The surface this nanobody covers on the ApaG domain protein from Conexibacter is made of several β-strands and their neighboring loops. It mixes hydrophobic and polar side chains with backbone groups available for hydrogen bonding. All structures and binding outcomes here are computed, and none has been measured.

Target sequence: MEADLLLCDHAEAINGKLYIMGAAWNLLQAPEQAITIALAIVVKVAWDEADTSHELIAELLDADGERIVMNGEPVAPSGRFELGRPTGVKPGSTLNMPLAFNLSGLVLGVGQYEWRLTIDGDPVARAPFAVVDPVAAV

Starting nanobody (VHH): QVQLVEYGGGSVQAGGYLRLSCVASGSISNVLEYGWYRQAPGKERELVASIASDGSTEYADSVKGRFTISRDNAKNTVYLQMNSLKPEDTAVYYCAALADDVYLTRYWGQGTQVTVSS

Folding the sequences together gives this model.
Amino acid sequence: MEADLLLCDHAEAINGKLYIMGAAWNLLQAPEQAITIALAIVVKVAWDEADTSHELIAELLDADGERIVMNGEPVAPSGRFELGRPTGVKPGSTLNMPLAFNLSGLVLGVGQYEWRLTIDGDPVARAPFAVVDPVAAV
Amino acid sequence: QVQLVEYGGGSVQAGGYLRLSCVASGSISNVLEYGWYRQAPGKERELVASIASDGSTEYADSVKGRFTISRDNAKNTVYLQMNSLKPEDTAVYYCAALADDVYLTRYWGQGTQVTVSS
């Protein structure tokens, strides 16, 4: 199973479509407050993978590959889904399933980070990003 | 998409009762049906009860007369009242939502354990 992952400011998956605001960044200026990061995801479900339950997990990792923990819990939103096979679609078609997570209350210092997306235990996508403070170098 | 969180699981003696709740969020106006499912160790997941958008309900024969599904639209919450519990009711209970989309996608909660001791 394959997936695309895009970082954004806000995303919603409604009626088979993604609605995405403020996308395609991989650099954040060091914030003074907690922020929101959104994940816009398209899961490419093979025909034979439809009608079966799948688990998706997105993990926020630091530069050492360790999970970021907030309030005693890893930052790792997850979902479980099962697509039906739509009427009128050719058997063997790939089905695009949109998903969105909006993660509020993130406190991130200057550093290197990565979102890692896993489906049924298999890595399928990554989105590295950095938090920077260009003013501090002056 | 629809997010679901189950509450109310736990341990109880046979003949006891529990009430499960499932709080829905996200695109909840597009849900055709909510359901409660269960999965015991080594068994397939089975439908326990469902409630459609028109209020009609379905029950598995094994729970009919003992379990009641209901919903509170104001709170976006689906309930399962479980009475006269038996050891055979021991399972992980999952809330599910059937979305009105081109895939008829089913979204699942993480599950809550129910244990009924004899």

Numbering runs sequentially along each chain, without an antibody numbering scheme. The starting nanobody has no reliably modelled position on the target, and serves as the first best design so far.

## Candidate 1

With V102→I, L104→Y and T105→N, all in the binder's CDR3, the variant is predicted to be a weaker binder than the starting design. The replacements add bulk at 102, an aromatic ring at 104 and an amide at 105. Neither version settles into a dependable pose, so no contacts can explain the difference. The starting design stays.

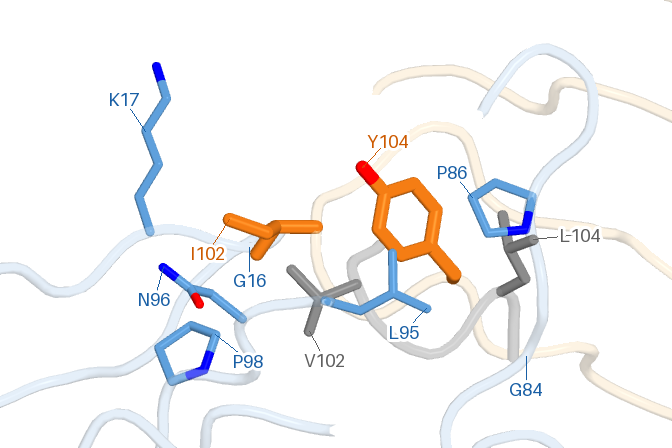
V102→I and L104→Y near target G16, P86 and N96, with the old binder laid onto the new pose, old side chains gray, new ones orange and target residues blue. Throughout, dashed lines are the polar contacts of just the one model drawn; some don't hold up in repeat predictions, and the text doesn't count them.

## Candidate 2

In simulations of the complex, the variant with A99→R and Y107→F in CDR3 is predicted to bind more favorably than the starting design. A well-defined pose now appears. Binder R99 hydrogen-bonds to the backbone of target P98, while binder F107 rests against target F81 and L99.

Arginine offers reach and hydrogen-bond donors that alanine lacks, and removing tyrosine's hydroxyl plausibly suits the ring's hydrophobic neighbors. Their separate contributions are unknown, and both replacements are carried forward.

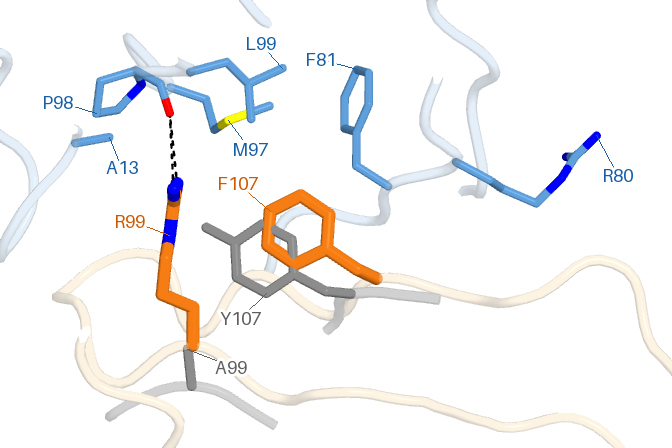
Y107→F and A99→R near target F81, P98 and L99.

## Candidate 3

The variant with S29→M in CDR1 and T105→V and R106→K in CDR3 should bind less tightly than the best design so far. Beforehand, binder S29 grazes target A13 and I14, binder T105 lies against target L83, and binder R106 makes a backbone-to-backbone hydrogen bond with target E82. Afterward, the pose is uncertain.

Lysine keeps both the charge and the backbone groups, and valine is close to threonine in shape, so these contacts suggest no obvious cause. Candidate 2 remains the best design so far.

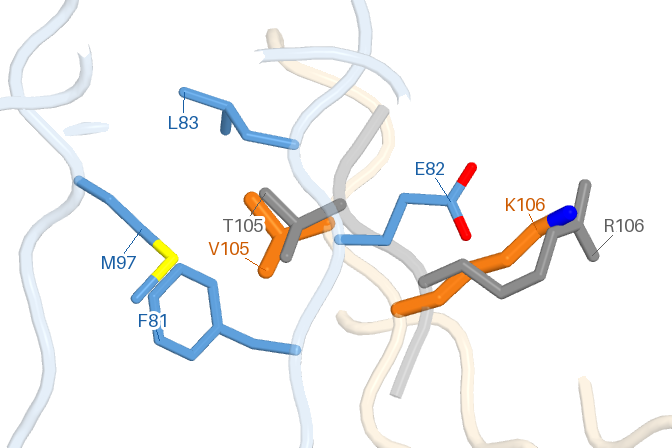
T105→V and R106→K near target E82, L83 and M97.

## Candidate 4

Following S29→F in CDR1 and V102→P and L104→N in CDR3, the complex shows greatly improved predicted binding. Binder F29 lies against target E12, where serine only skimmed A13 and I14. Binder P102 sits against target N15 and G16, whereas valine brushed target P86. Binder N104, like the leucine before it, has only marginal contact with target E82 and G84. Elsewhere, binder Q1 gains contact with target P77 and binder T105 leaves target L83.

The phenyl ring may cover the nonpolar stem of the glutamate, and proline may stiffen CDR3 in a useful shape. No replacement can be credited alone, and all three are kept.

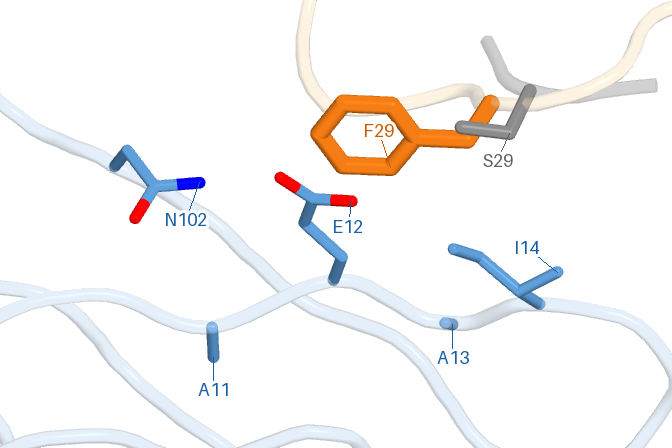
S29→F near target E12, A13 and I14.

## Candidate 5

For S27→I in CDR1 with D100→I and Y103→D in CDR3, predicted affinity is severely compromised. The pose becomes unreliable. Binder S27 and D100 had only light contacts, the former with target A100, F101 and N102, the latter with target N15.

Binder Y103, however, was nestled among target L83, P86, L95 and N96, hydrogen-bonding to the backbones of G84 and N96. A short, charged aspartate seems a poor fit for that largely hydrophobic site, making it the likeliest cause. Candidate 4 stays.

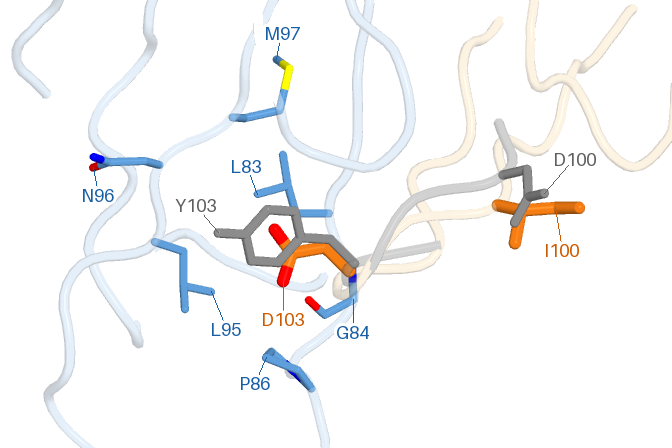
Y103→D and D100→I near target L83, P86, L95 and N96, with the variant laid onto the earlier design's pose.

## Candidate 6

Set against the best design so far, the CDR3 variant with R99→K, P102→R and F107→N is predicted to be a much weaker binder. It has no trustworthy pose. Lysine may not reproduce arginine's hydrogen bond to the backbone of target P98. Arginine at binder 102 puts a long, flexible chain where proline met target N15 and G16, and asparagine removes the ring beside target F81 and L99. Any of these could hurt, and none is kept.

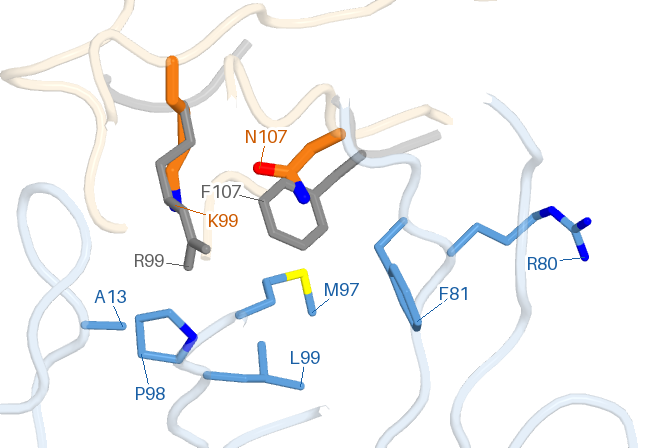
F107→N and R99→K near target F81, P98 and L99.

## Candidate 7

With L32→I in CDR1 and S56→G and E58→K in CDR2, the variant is computed to bind more favorably than the best design so far. None of these binder positions touches the target consistently, before or after, so contacts do not explain the gain. An indirect effect through loop shape or overall charge is possible. All three replacements are carried forward.

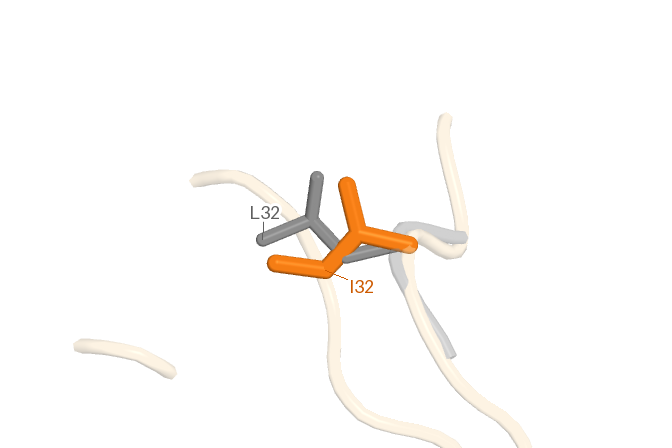
L32→I, with no target residue close enough to be drawn.

## Candidate 8

The CDR3 variant with D100→G, Y103→W and F107→L should bind far less tightly than the best design so far. The pose survives, and binder G100 grazes target N15 as aspartate did. Binder W103 keeps the hydrogen bonds and the contacts with target L83 and P86, but no longer packs against L95 and N96. Binder L107 reaches target F81 but misses L99.

Binder P102 also slips off target G16, and binder W108 loses its packing with target R80. In exchange, binder S27 hydrogen-bonds to the backbone of target N102 and binder N30 meets target I14, evidently too little to compensate. The site appears to need a particular shape as well as hydrophobicity. Candidate 7 stays.

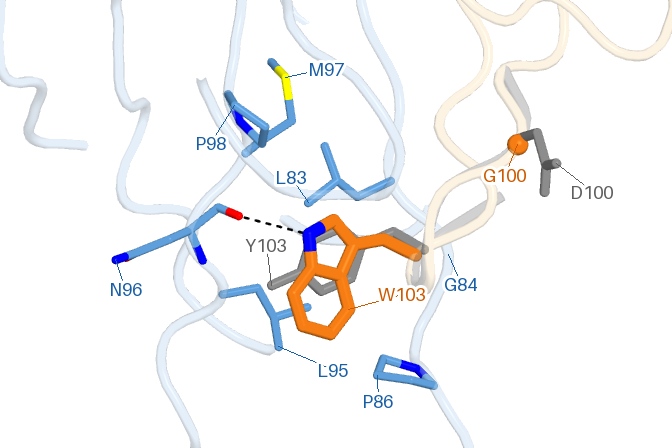
Y103→W and D100→G near target L83, P86, L95 and N96.

## Candidate 9

Following N104→Y and F107→Y in CDR3, the modelled complex shows badly impaired binding. No clear pose remains. Binder 104 swaps a small amide at the fringe of target E82 and G84 for a large ring, while binder 107 regains a hydroxyl beside target F81 and L99. Crowding at the first site or a poorly accommodated polar group at the second could be responsible. Both are dropped.

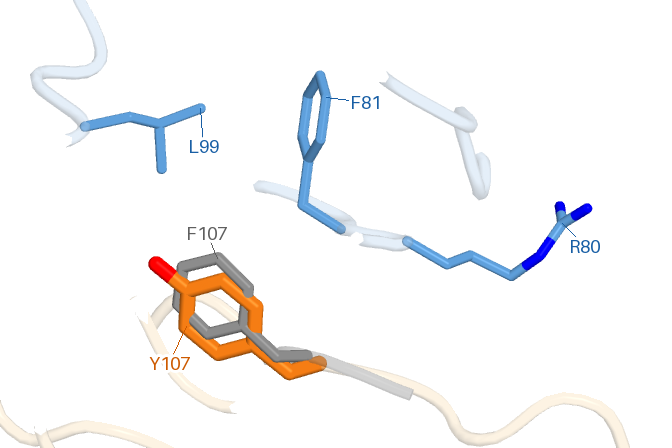
F107→Y near target R80, F81 and L99.

## Candidate 10

For S27→G in CDR1 with N104→H and T105→V in CDR3, predicted affinity is heavily compromised. The pose holds, with some local gains. Binder H104 forms a backbone hydrogen bond with target G84, and binder V105 adds target L83 to the M97 contact that threonine now makes.

However, binder S27 had come to rest against target F101, and glycine merely brushes A100. Binder D101 loses target N15, and binder Y103 stops packing against target L95 and N96. As in candidate 8, a looser fit around binder 103 may outweigh the new contacts. The variant is set aside.

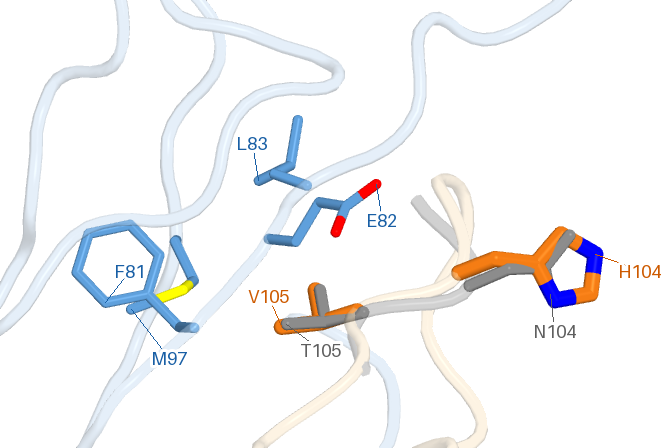
T105→V and N104→H near target E82, L83 and M97.

## Candidate 11

The CDR3 variant with R106→L and F107→Y is expected to be a far weaker binder than the best design so far. Its placement on the target is uncertain. Binder R106 bonded to target E82 through the backbone, which leucine could also do, though it removes a positive charge near that glutamate. The hydroxyl beside target F81 and L99 is the other suspect. Neither replacement is kept.

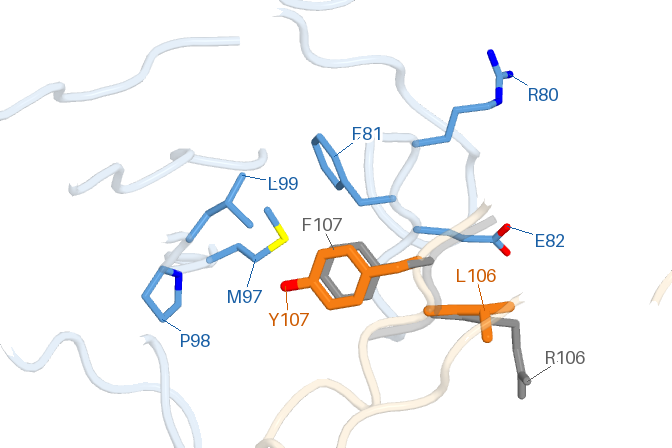
F107→Y and R106→L near target F81, E82 and L99.

## Candidate 12

In simulations, the variant with S27→D in CDR1 and N104→F and F107→Y in CDR3 is predicted to bind much less favorably than the best design so far. Again the pose is unresolved. Aspartate brings a charge to the binder position that met target F101, and phenylalanine adds bulk near target E82 and G84. Tyrosine at binder 107 is common to this loss and those of candidates 9 and 11, which is suggestive without isolating it. Candidate 7 stays.

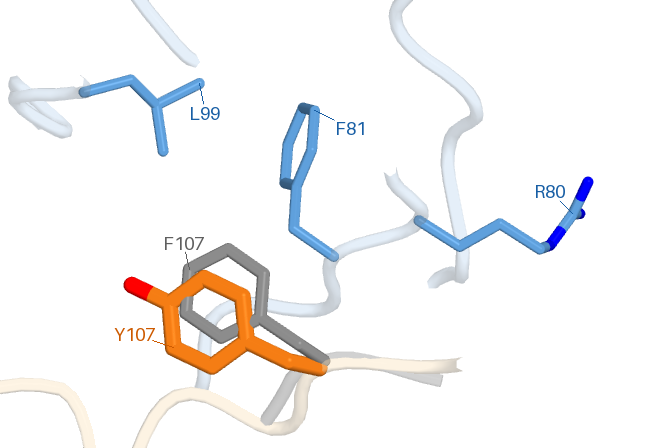
F107→Y beside target R80, F81 and L99.

## Candidate 13

With S27→T in CDR1 and Y103→N and F107→Y in CDR3, the variant should bind far less tightly than the best design so far. It finds no dependable pose. Threonine is a modest change next to target F101, but asparagine probably cannot fill the space among target L83, P86, L95 and N96. With binder 107 also altered, both aromatic contacts of CDR3 are disturbed at once. All three are dropped.

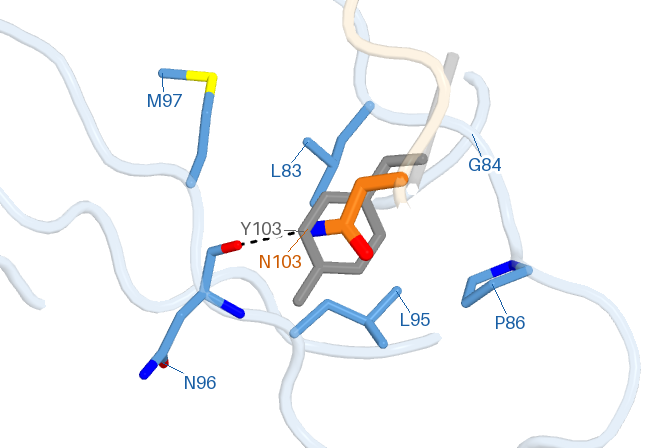
Y103→N near target L83, P86, L95 and N96.

## Candidate 14

Following R99→L and D101→L in CDR3, predicted binding is sharply impaired. The pose is no longer well defined. Leucine's side chain cannot donate the hydrogen bond that binder R99 gave to the backbone of target P98, and it may suit the polar target N15 less well than binder D101 did. Neither replacement is carried forward.

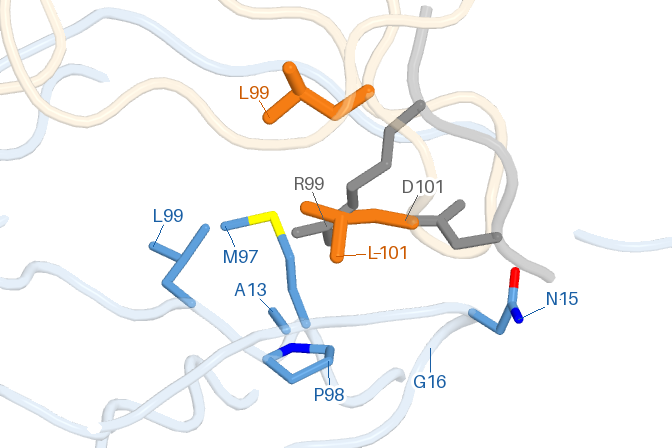
D101→L and R99→L near target N15, G16 and P98.

## Candidate 15

For N104→W, T105→D and F107→L in CDR3, predicted affinity is strongly compromised. The model cannot place the binder reliably. Tryptophan adds considerable bulk near target E82 and G84, and aspartate puts a charge where threonine met the nonpolar target M97. Leucine at binder 107, previously seen with a pose in candidate 8, probably covers target F81 and L99 less fully than a ring. The variant is discarded.

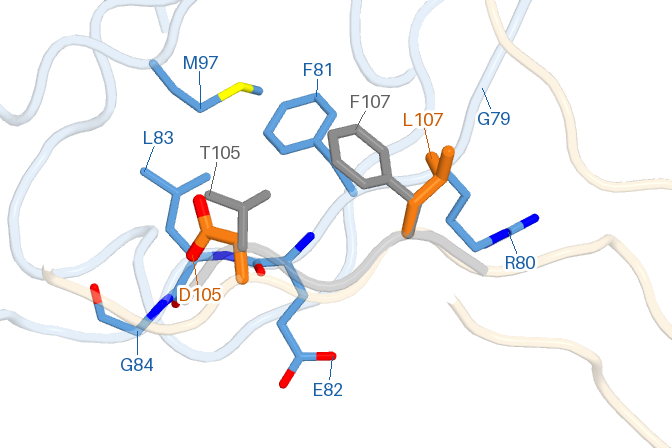
F107→L and T105→D near target F81, L83 and M97, with the variant laid onto the earlier design's pose.

## Candidate 16

Set against the best design so far, the CDR3 variant with D100→P, N104→D and T105→S is predicted to be a much weaker binder. It too lacks a convincing pose. Binder D100 only skimmed target N15, but proline could distort the loop. Aspartate at binder 104 may repel target E82, and serine at 105 lacks a methyl group that may help contact target M97. None is kept.

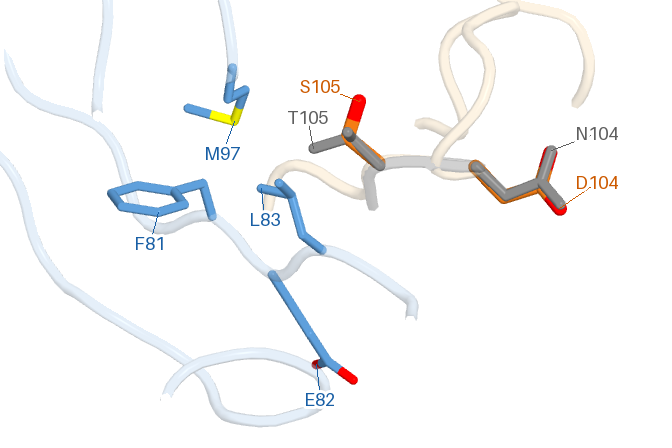
T105→S and N104→D near target E82, L83 and M97.

## The final design

Candidate 7 is the best overall, with a confidently modelled interface and far better predicted binding than the start. It carries S29→F, L32→I, S56→G, E58→K, A99→R, V102→P, L104→N and Y107→F.

Final sequence: QVQLVEYGGGSVQAGGYLRLSCVASGSIFNVIEYGWYRQAPGKERELVASIASDGGTKYADSVKGRFTISRDNAKNTVYLQMNSLKPEDTAVYYCAALRDDPYNTRFWGQGTQVTVSS

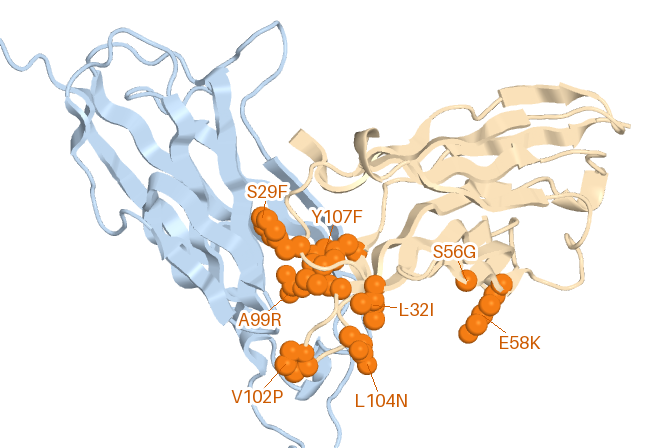
The whole final complex, with the target pale blue, the binder pale orange and side chains that differ from the start as orange spheres.

## What this target wants

The predictions favor a binder that pairs with the target's backbone and fits aromatic rings against its hydrophobic patches. Binder Q1 and Q3 make backbone hydrogen bonds with target S78, W108 with R80, R106 with E82, and Y103 with G84. Binder Q110 adds a hydrogen bond to target R80, so the framework shares the interface with CDR3.

Most replacements came in groups, so individual preferences are inferences. The favored CDR3 has tyrosine at 103 among target L83, P86, L95 and N96, and phenylalanine at 107 against target F81 and L99. It offers arginine at 99 to the backbone of target P98, aspartate at 101 and proline at 102 to target N15, and threonine at 105 to target M97. In CDR1, serine at 27 meets target F101 and phenylalanine at 29 covers target E12.

The predictions argue against tyrosine or smaller side chains at binder 107, short polar residues or tryptophan at 103, large rings or a negative charge at 104, and giving up arginine at 99. They favor preserving the fit of Y103 and F107 over collecting new contacts at its expense.